Designing a nanobody against a HicA family toxin, one substitution at a time

The target is a HicA family toxin from Acinetobacter, the toxin half of a type II toxin-antitoxin system; the sequence used here may be one domain of it. The binder is a nanobody, which reaches its target mainly through three loops called CDR1, CDR2 and CDR3. Residues are numbered sequentially along each chain as shown.

Target: MSQSDKLEQKLRAKPKPVSFPWDDLVTLMKQYGFTVLTRKAKGSHFTFYHPETGLKVKLSRSHPDDVLKGYQIANAIEAIDQVKRDKESS

Starting nanobody: QVQLQESGGGLVQAGGSLRLSCAASGRTSRVYSMGWFRQAPGKEREFVAAIRLGSGRTYDADSVKGRFAISRDNAKNTVYLQMNSLKPEDTAVYYCAASNTLFSREFKFEPDYWGQGTQVTVSS

The predicted pose of the binder on its target:
């Protein structure tokens, strides 16, 4: 089982993880083909952009603990699911 | 290029109902969210409702919660706004909008494409 498979299993865990690190999310999203865009004016706001499909999803990096909140986990999962659906439909 | 065409607007008495439709055409494979805004004369355009096309999850503005419902028919590339219990203050031009961004509770629906708008007039 690859590192990205283990990260995805953790992200999809039930109940939702309470300490999923931001850097682990970035790693997993990059494995699915997302790139990270940052708006300097807001500092903590990041856009994950999927160039192949055009999909964007925005998430805030929490400070100081840098872990995802439950609703952010749900949004990340939906973004990954959408990329998977786009591959299967094309 | 994504084109959005609204329909279903018109004149209705207070307490009545209307159903707006918005058909998307062009490069719809890159559209992940759709929604509705409205603009009354002399006011700023305001968010009404949005839907994530993939999951079907919806968000409604507080001013319309419980009265309006957004839905989708992905086979027709169409979203709908069911408007019930209409009030004179719902009078506005209603704009369909679409985006390649998944909106969230933290981030407003930010349209990349707009329709031409359809007039809804609610008489007392």
């Amino acid at each position: 089982m690859s590192q990205s498979d283990k990260l995805e299993q953790k992200l999809r865990a039930k109940p939702k993880p309470v300490s999923f690190p931001w850097d682990d999310l970035v790693t997993l999203m990059k494995q699915y083909g997302f790139t990270v865009l940052t708006r300097k004016a807001k500092g903590s706001h990041f856009t994950f952009y999927h160039p192949e499909t055009g999909l964007k999803v925005k998430l805030s990096r929490s400070h100081p603990d840098d872990v995802l909140k439950g609703y952010q986990i749900a949004n990340a999962i939906e973004a990954i699911d959408q990329v998977k659906r786009d591959k299967e439909s094309s | 290029q994504v084109q959005l065409q609204e329909s279903g607007g018109g004149l209705v008495q207070a307490g009545g109902s209307l159903r707006l439709s918005c058909a998307a055409s062009g490069r719809t494979s890159r559209v992940y969210s759709m929604g509705w805004f409205r603009q009354a004369p002399g006011k700023e355009r305001e968010f009404v409702a949005a839907i994530r096309l993939g999951s079907g999850r919806t968000y409604d503005a507080d001013s319309v919660k419980g009265r309006f419902a957004i839905s989708r028919d992905n086979a027709k590339n169409t979203v709908y706004l069911q408007m019930n219990s209409l009030k004179p203050e719902d009078t506005a031009v209603y704009y369909c909008a679409a985006s390649n961004t998944l909106f969230s509770r933290e981030f407003k629906f930010e349209p990349d494409y707009w329709g031409q708008g359809t007039q809804v007039t609610v008489s007392s």

In the starting model, CDR3 lies along a target strand. The backbones of binder N100 and L102 pair with the backbone of target K56, L102 also rests against target L55 and A79, and F107 covers target H45, K58 and L59. Nearby, binder E110 forms a salt bridge with target K58, and E106 hydrogen-bonds to target S60, Y71 and Q72. CDR1 brings Y32 against target L55, Q82 and D86, while R30 reaches the backbone of target E52. From CDR2, R52 and S55 both engage target E78, a helix residue.

Substitutions are tried in sequence, each on the best design so far, which is called the baseline. Structures and outcomes alike are computed: every change in binding described here is a forecast, not a measurement, and whether any of these designs really binds is unknown.

What happens if an acidic residue in CDR3 becomes a small neutral one, E110T? Affinity is expected to stay about the same, so the baseline is unchanged. E110 makes a salt bridge with target K58, and T110 makes no lasting contact with the target. Losing an ionic contact might be expected to cost something, but the prediction shows no clear penalty, which suggests this salt bridge contributes little here.

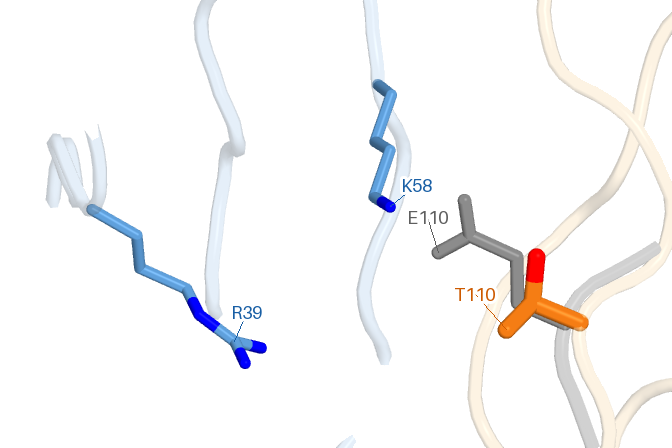
E110T, with the old side chain in gray, the new one in orange and target residues R39 and K58 in blue. Only one of the repeated predictions is pictured each time, with dashes for its possible hydrogen bonds; the description keeps to bonds found in a majority of the models.

What does a shorter polar side chain do near the start of CDR3, in N100S? This candidate is expected to enhance affinity, and it becomes the baseline. N100 has a side-chain hydrogen bond to the backbone of target G54, which S100 gives up. The backbone pairing with target K56 survives, and binder S55 now also rests against target E78. On paper this is a lost hydrogen bond for a modest new contact, so the contacts don't really account for the gain.

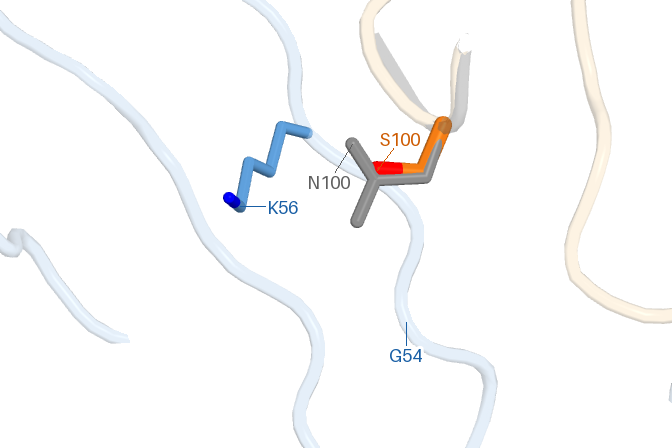
N100S beside target residues G54 and K56.

Can the same position take a long, positively charged side chain, S100R? It is expected to reduce affinity by a large margin, and the baseline stays. The backbone pairing with target K56 is still there, and binder R30 even picks up a hydrogen bond to the backbone of target T53. But R100 places its positive charge close to the positively charged K56, and that repulsion is the likely reason for the drop.

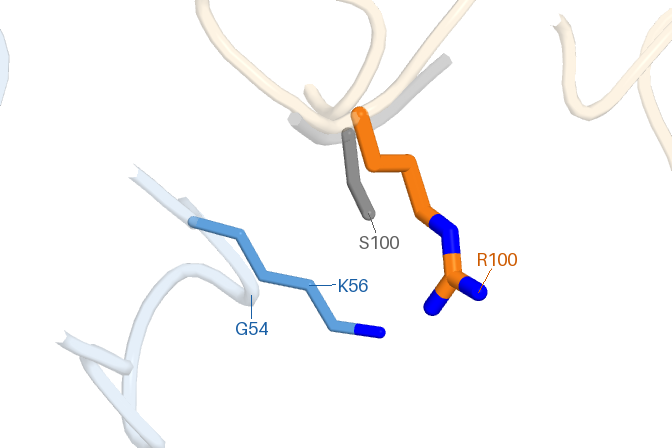
S100R beside target residues G54 and K56.

Does the hydroxyl at this position matter, or would S100A do as well? Affinity is expected to hold about level, and the baseline keeps its serine. The backbone pairing with target K56 is the only contact listed for either residue. The hydroxyl is probably not doing much, since removing it leaves both that pairing and the prediction essentially intact.

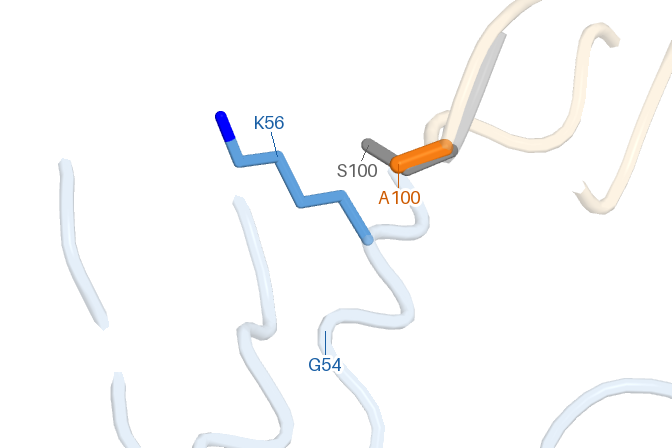
S100A beside target residues G54 and K56.

In CDR1, can a small acidic residue replace a large aromatic one, Y32D? This is expected to reduce affinity greatly, so the baseline stands. Y32 lies against target T53, L55, Q82 and D86, with hydrogen bonds to D86 and to the backbone of T53. With D32, the model no longer settles on a reliable binding arrangement. The likely cause is the loss of the broad aromatic ring, made worse by a negative charge brought toward the acidic D86.

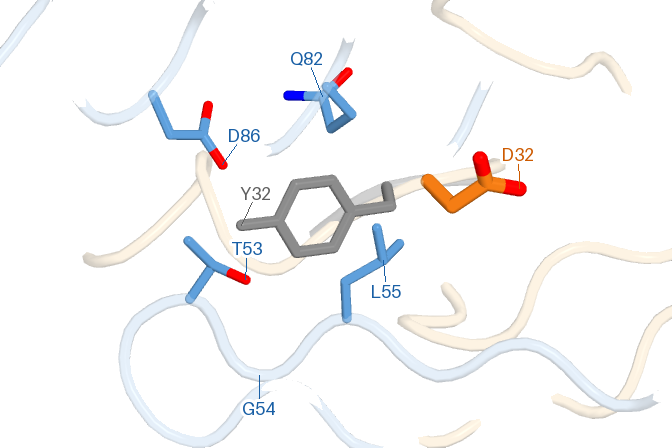
Y32D beside target residues T53, G54, L55, Q82 and D86.

What if four positions change together, R30K in CDR1 with S100L, E106S and F107Y in CDR3? The set is expected to reduce affinity by a large amount and is not carried forward. K30 loses the hydrogen bond R30 makes to the backbone of target E52. L100 no longer pairs with target K56, S106 drops the hydrogen bonds E106 makes to target S60 and Y71, and Y107 leaves the patch formed by H45, K58, L59 and S60. Binder F103 gains backbone pairing with target K58 and contact with V57, but this doesn't compensate. With the substitutions made together, the blame can't be assigned to any one of them.

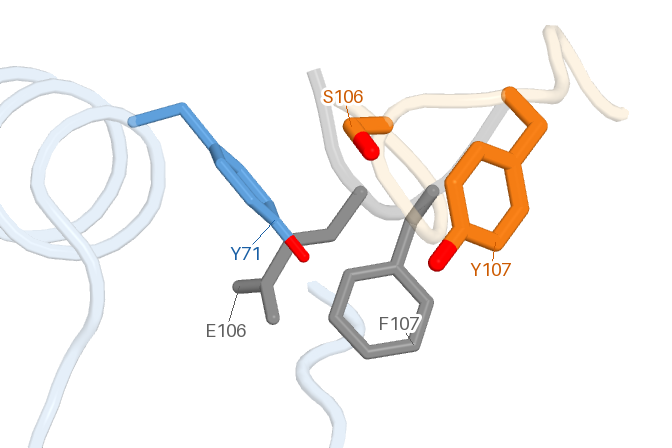
F107Y and E106S near target residue Y71, with the old binder laid onto the new pose.

How does CDR3 respond to a long basic side chain in S104R? Affinity is expected to fall sharply, and the baseline is kept. S104 only grazes target K58 and N75, whereas R104 lies directly against K58. More contact is not better contact here: two positive charges side by side probably repel each other. Binder F107 also loses its contact with target S60.

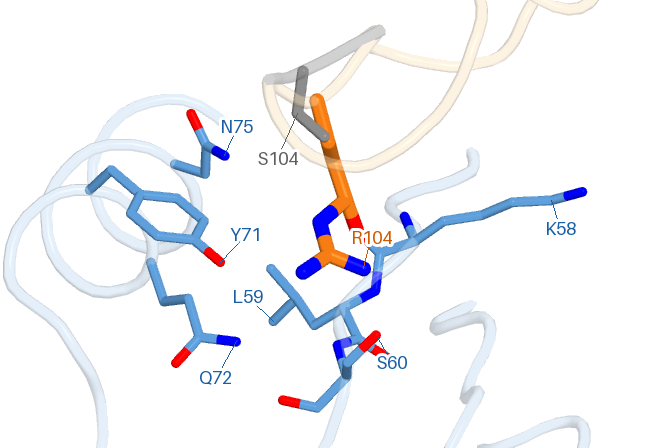
S104R beside target residues K58, L59, S60, Y71, Q72 and N75.

Could CDR1 work with its aromatic residue moved, using R30Y and Y32Q alongside S104N and R105L in CDR3? The combination is expected to reduce affinity by a wide margin, so the baseline remains. Y30 does take over much of the old Y32 site, touching target T53, L55, Q82 and D86, while Q32 keeps only L55 and Q82. N104 gains a hydrogen bond to the backbone of target K58, and L105 finds no lasting partner. Meanwhile, binder S55 loses its contacts with target E78, and R52 loses part of its own. Which substitution does the damage can't be told from this set.

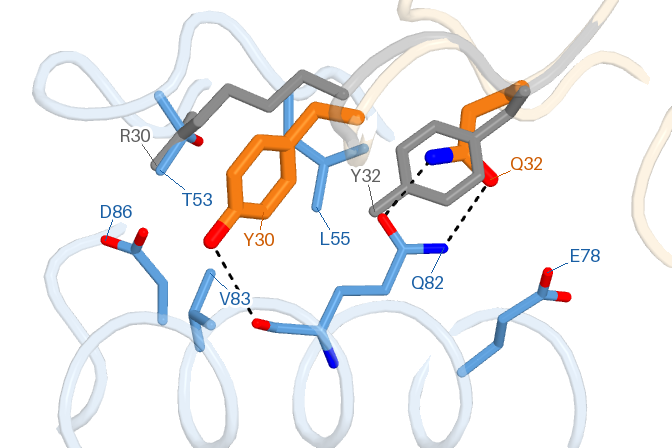
R30Y and Y32Q near target residues T53, L55, E78, Q82, V83 and D86, with the old binder laid onto the new pose.

What does a single added hydroxyl do in CDR3, in F107Y? The prediction is about level with the baseline, which is retained. Y107 stays against target H45, K58 and L59 and adds a hydrogen bond to H45, but it loses contact with S60. The tolerance probably reflects the aromatic ring, which both residues share.

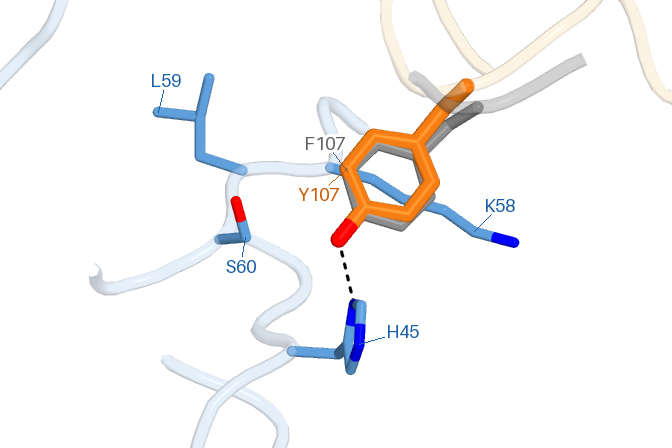
F107Y beside target residues H45, K58, L59 and S60.

At the middle of CDR3, what follows from trading an aromatic residue for a smaller aliphatic one, F103V? It is expected to enhance affinity by a large margin, and it joins N100S in the baseline. Neither F103 nor V103 makes a lasting contact with the target. The model does show binder R30 hydrogen-bonding to the backbone of target P51 and T101 resting more on K58, but these small additions don't explain so large a change.

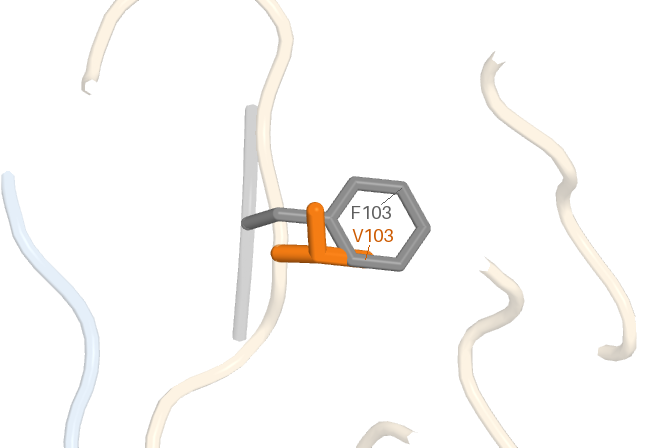
F103V, with no target residue close enough to be drawn.

Now a wider change: what do G54L in CDR2 and T101V, S104D and F107Q in CDR3 do together? The group is expected to reduce affinity, and the baseline holds. Binder L54 now lies against target R85, V101 keeps the contacts T101 makes with K56 and K58, and D104 gains several hydrogen bonds, including backbone pairing with K58. Against that, Q107 loses the whole patch around target H45, K58, L59 and S60, and the binder moves on the target, costing Y32 its contacts with T53. The new hydrogen bonds evidently don't make up for the rest, though no single substitution can be singled out.

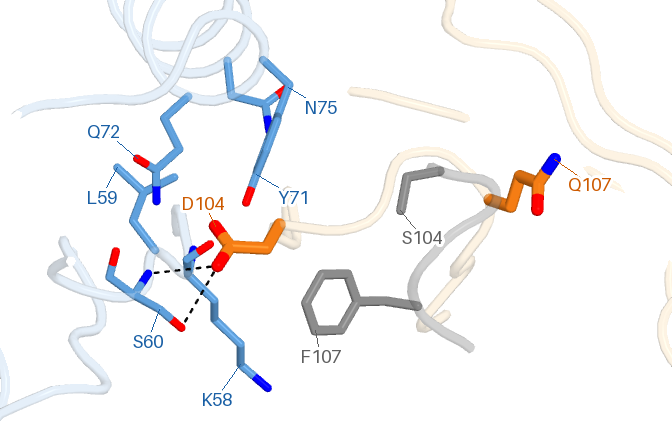
S104D and F107Q near target residues K58, L59, S60, Y71, Q72 and N75, with the old binder laid onto the new pose.

Is a slightly larger polar residue acceptable in S104T? Affinity is expected to be about the same, leaving the baseline as it was. Both S104 and T104 make only marginal contact with target N75, and binder R30 loses its hydrogen bond to the backbone of P51. The two side chains are similar in size and both neutral, which probably explains the small effect.

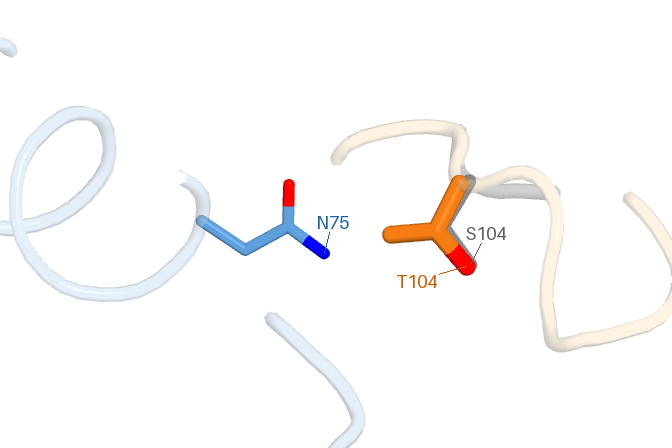
S104T beside target residue N75.

Does lengthening an acidic side chain near the end of CDR3, D112E, change anything? No clear shift is expected, and the baseline is not replaced. D112 has no lasting contact with the target, and E112 just brushes target K56. Binder E106 loses its hydrogen bond to S60. The charge is unchanged and the contact is slight, so a flat result is plausible.

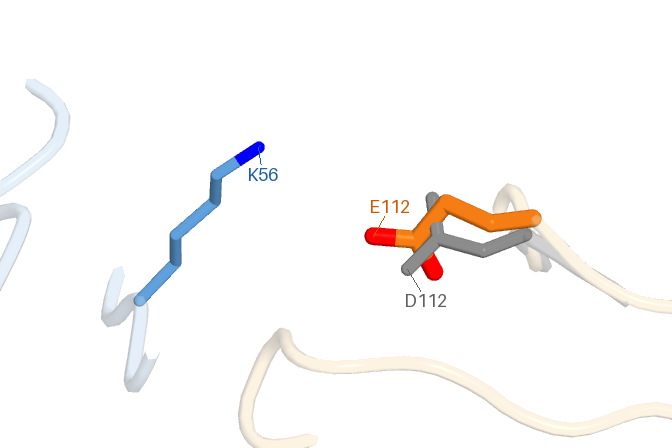
D112E beside target residue K56.

What happens when CDR2 gains a negative charge through S55D? Affinity is again expected to be about unchanged, and the baseline keeps S55. The serine hydrogen-bonds to target E78; D55 instead sits against E78 with a like charge, and binder R52 loses its salt bridge to that same residue. Those changes look unfavorable, yet the prediction shows no clear cost, and the contacts don't say why.

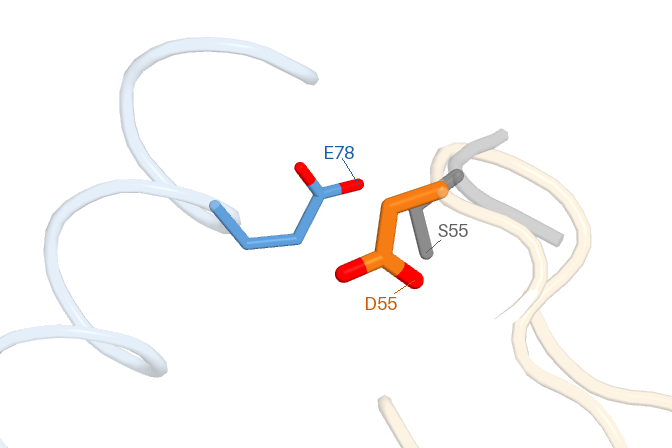
S55D beside target residue E78.

Can the interface absorb Y32R, G54E, T101P and F107T all at once? The set is expected to reduce affinity greatly, so it is dropped. In the baseline, binder Y32 holds target T53, L55, Q82 and D86, T101 touches K56 and K58, and F107 covers H45, K58, L59 and S60. With all four changed, the model finds no dependable way to dock. Two aromatic residues disappear together, which may well matter, but the set can't separate their effects from those of E54 and P101.

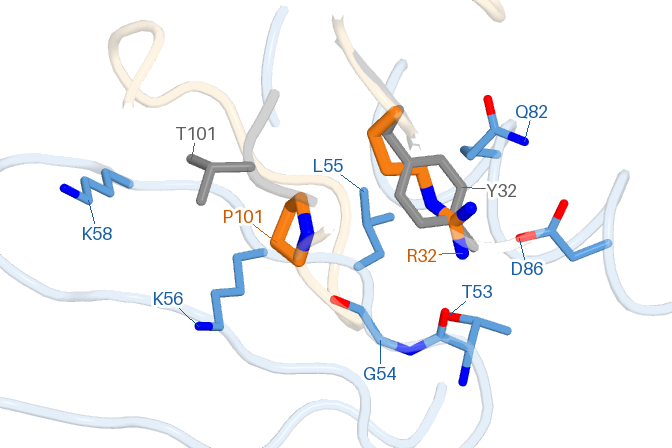
Y32R and T101P near target residues T53, G54, L55, K56, K58, Q82 and D86, with the variant laid onto the earlier design's pose.

And if G54L in CDR2 is combined with E106P, F107M and E110T in CDR3? A large reduction in affinity is expected, and the baseline stays in place. Binder L54 gains contact with target D81, Q82 and R85. In CDR3, however, P106 loses the contacts with S60 and Y71, M107 loses the entire patch that F107 covers, and T110 no longer has the salt bridge to K58. The gain on one side probably can't offset such broad losses on the other, although the individual contributions remain unknown.

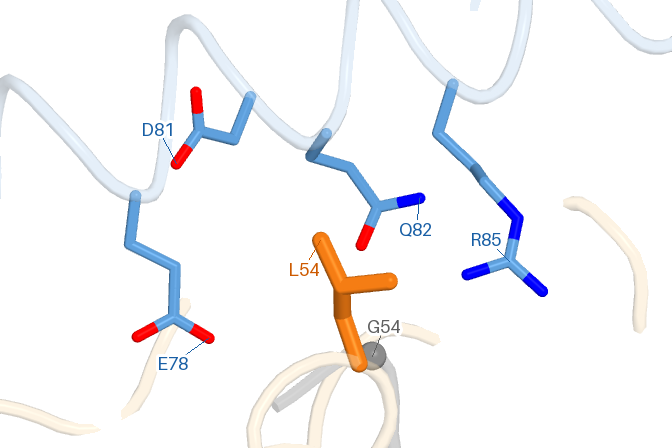
G54L beside target residues E78, D81, Q82 and R85.

Does removing a polar side chain from CDR2, T58A, affect binding? The prediction is essentially flat, and the baseline carries on. Neither T58 nor A58 makes a lasting contact with the target, so there is little direct interaction to lose.

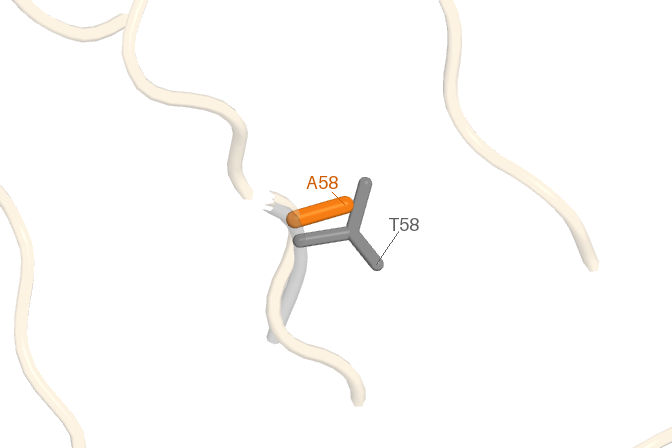
T58A, with no target residue close enough to be drawn.

What if a greasy CDR3 residue becomes a charged one, L102R? This is expected to reduce affinity by a large amount, and the baseline is kept. L102 sits among target L55, V57 and A79 while its backbone pairs with K56. With R102, the model no longer yields a trustworthy binding arrangement. A positive charge is a poor match for that greasy pocket, and target K56 is close by, so the result is chemically reasonable.

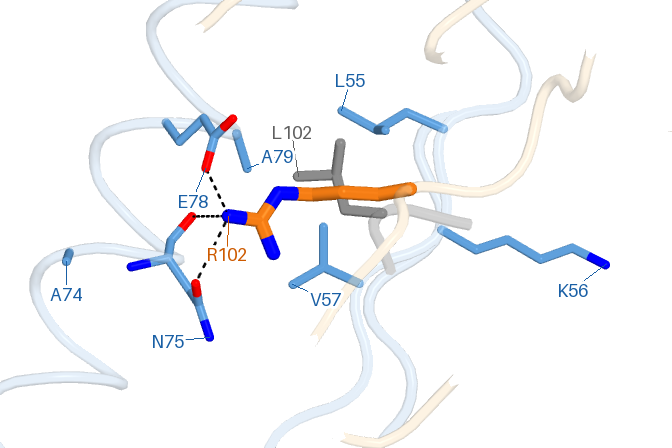
L102R beside target residues L55, K56, V57, A74, N75, E78 and A79.

How does the binder fare with R52N in CDR2 and S104T, R105E and K108G in CDR3? Together they are expected to enhance affinity, and all four enter the baseline. N52 gives up the salt bridge with target E78 and the hydrogen bond to N75, but keeps a hydrogen bond to E78. E105 rests against target Y71 and hydrogen-bonds to N75, T104 settles against N75, and G108, like K108, has no lasting contact. The new contacts from CDR3 may outweigh the lost salt bridge. S104T alone made no clear difference on the earlier baseline, but the other three were never tested separately, so the credit stays with the group.

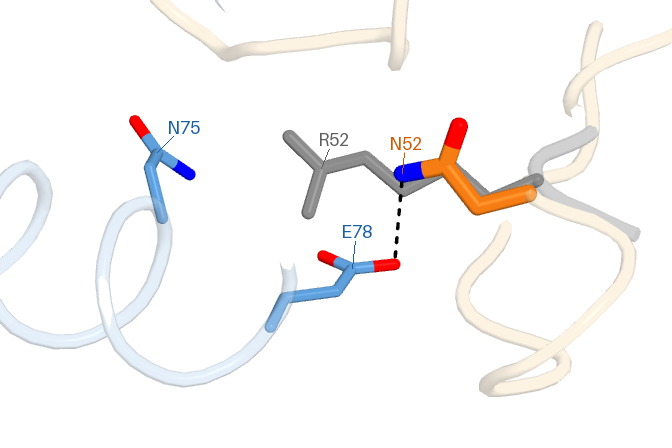
R52N beside target residues N75 and E78.

That was the last candidate, and its sequence is the overall best. It carries R52N, N100S, F103V, S104T, R105E and K108G, and is expected to bind far more strongly than the starting design.

Final nanobody: QVQLQESGGGLVQAGGSLRLSCAASGRTSRVYSMGWFRQAPGKEREFVAAINLGSGRTYDADSVKGRFAISRDNAKNTVYLQMNSLKPEDTAVYYCAASSTLVTEEFGFEPDYWGQGTQVTVSS

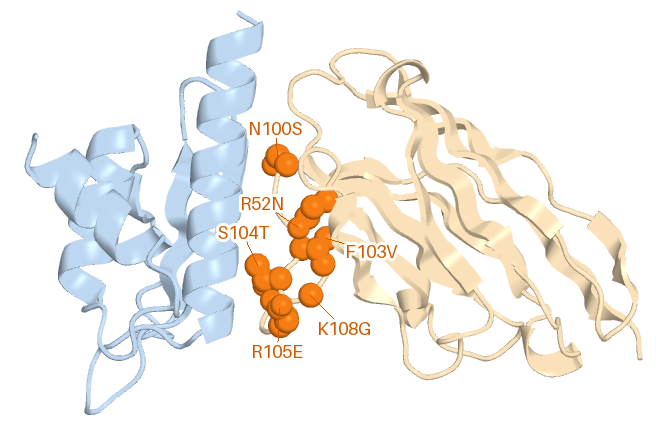
The whole final complex, with the target in pale blue, the binder in pale orange and the side chains that differ from the start as orange spheres.

What does this target want from a binder? The predictions favor a greasy, aromatic core framed by polar contacts. At position 32, they favor tyrosine against target L55, Q82 and D86: aspartate alone is strongly disfavored, and glutamine and arginine appear only in losing groups. At 102, they favor leucine in the pocket around L55, V57 and A79, and arginine is strongly disfavored. At 107, an aromatic residue suits the patch around H45, K58 and L59. Phenylalanine and tyrosine score alike on their own, while glutamine, threonine and methionine appear only in groups that lose.

Around the basic strand residues K56 and K58, the predictions favor small, uncharged side chains at 100 and 104. Serine beats asparagine at 100 and alanine matches it, while serine and threonine are interchangeable at 104. Arginine at either position is strongly disfavored. An acidic residue opposite K58 looks natural at 110, yet threonine alone costs nothing clear, so that salt bridge is not something to rely on.

Elsewhere the lessons are softer. Valine is clearly favored over phenylalanine at 103, for reasons the contacts don't show. Asparagine at 52 and glutamate at 105 fit well against E78 and around Y71 and N75, but they are supported only as part of a group. Keeping R30 and E106 seems prudent, since their replacements occur only in losing groups, though none was tested alone. Positions 58 and 112 tolerate the single changes tried. Above all, the predictions warn against placing positive charge beside K56 or K58, and against judging a substitution by how many contacts it adds.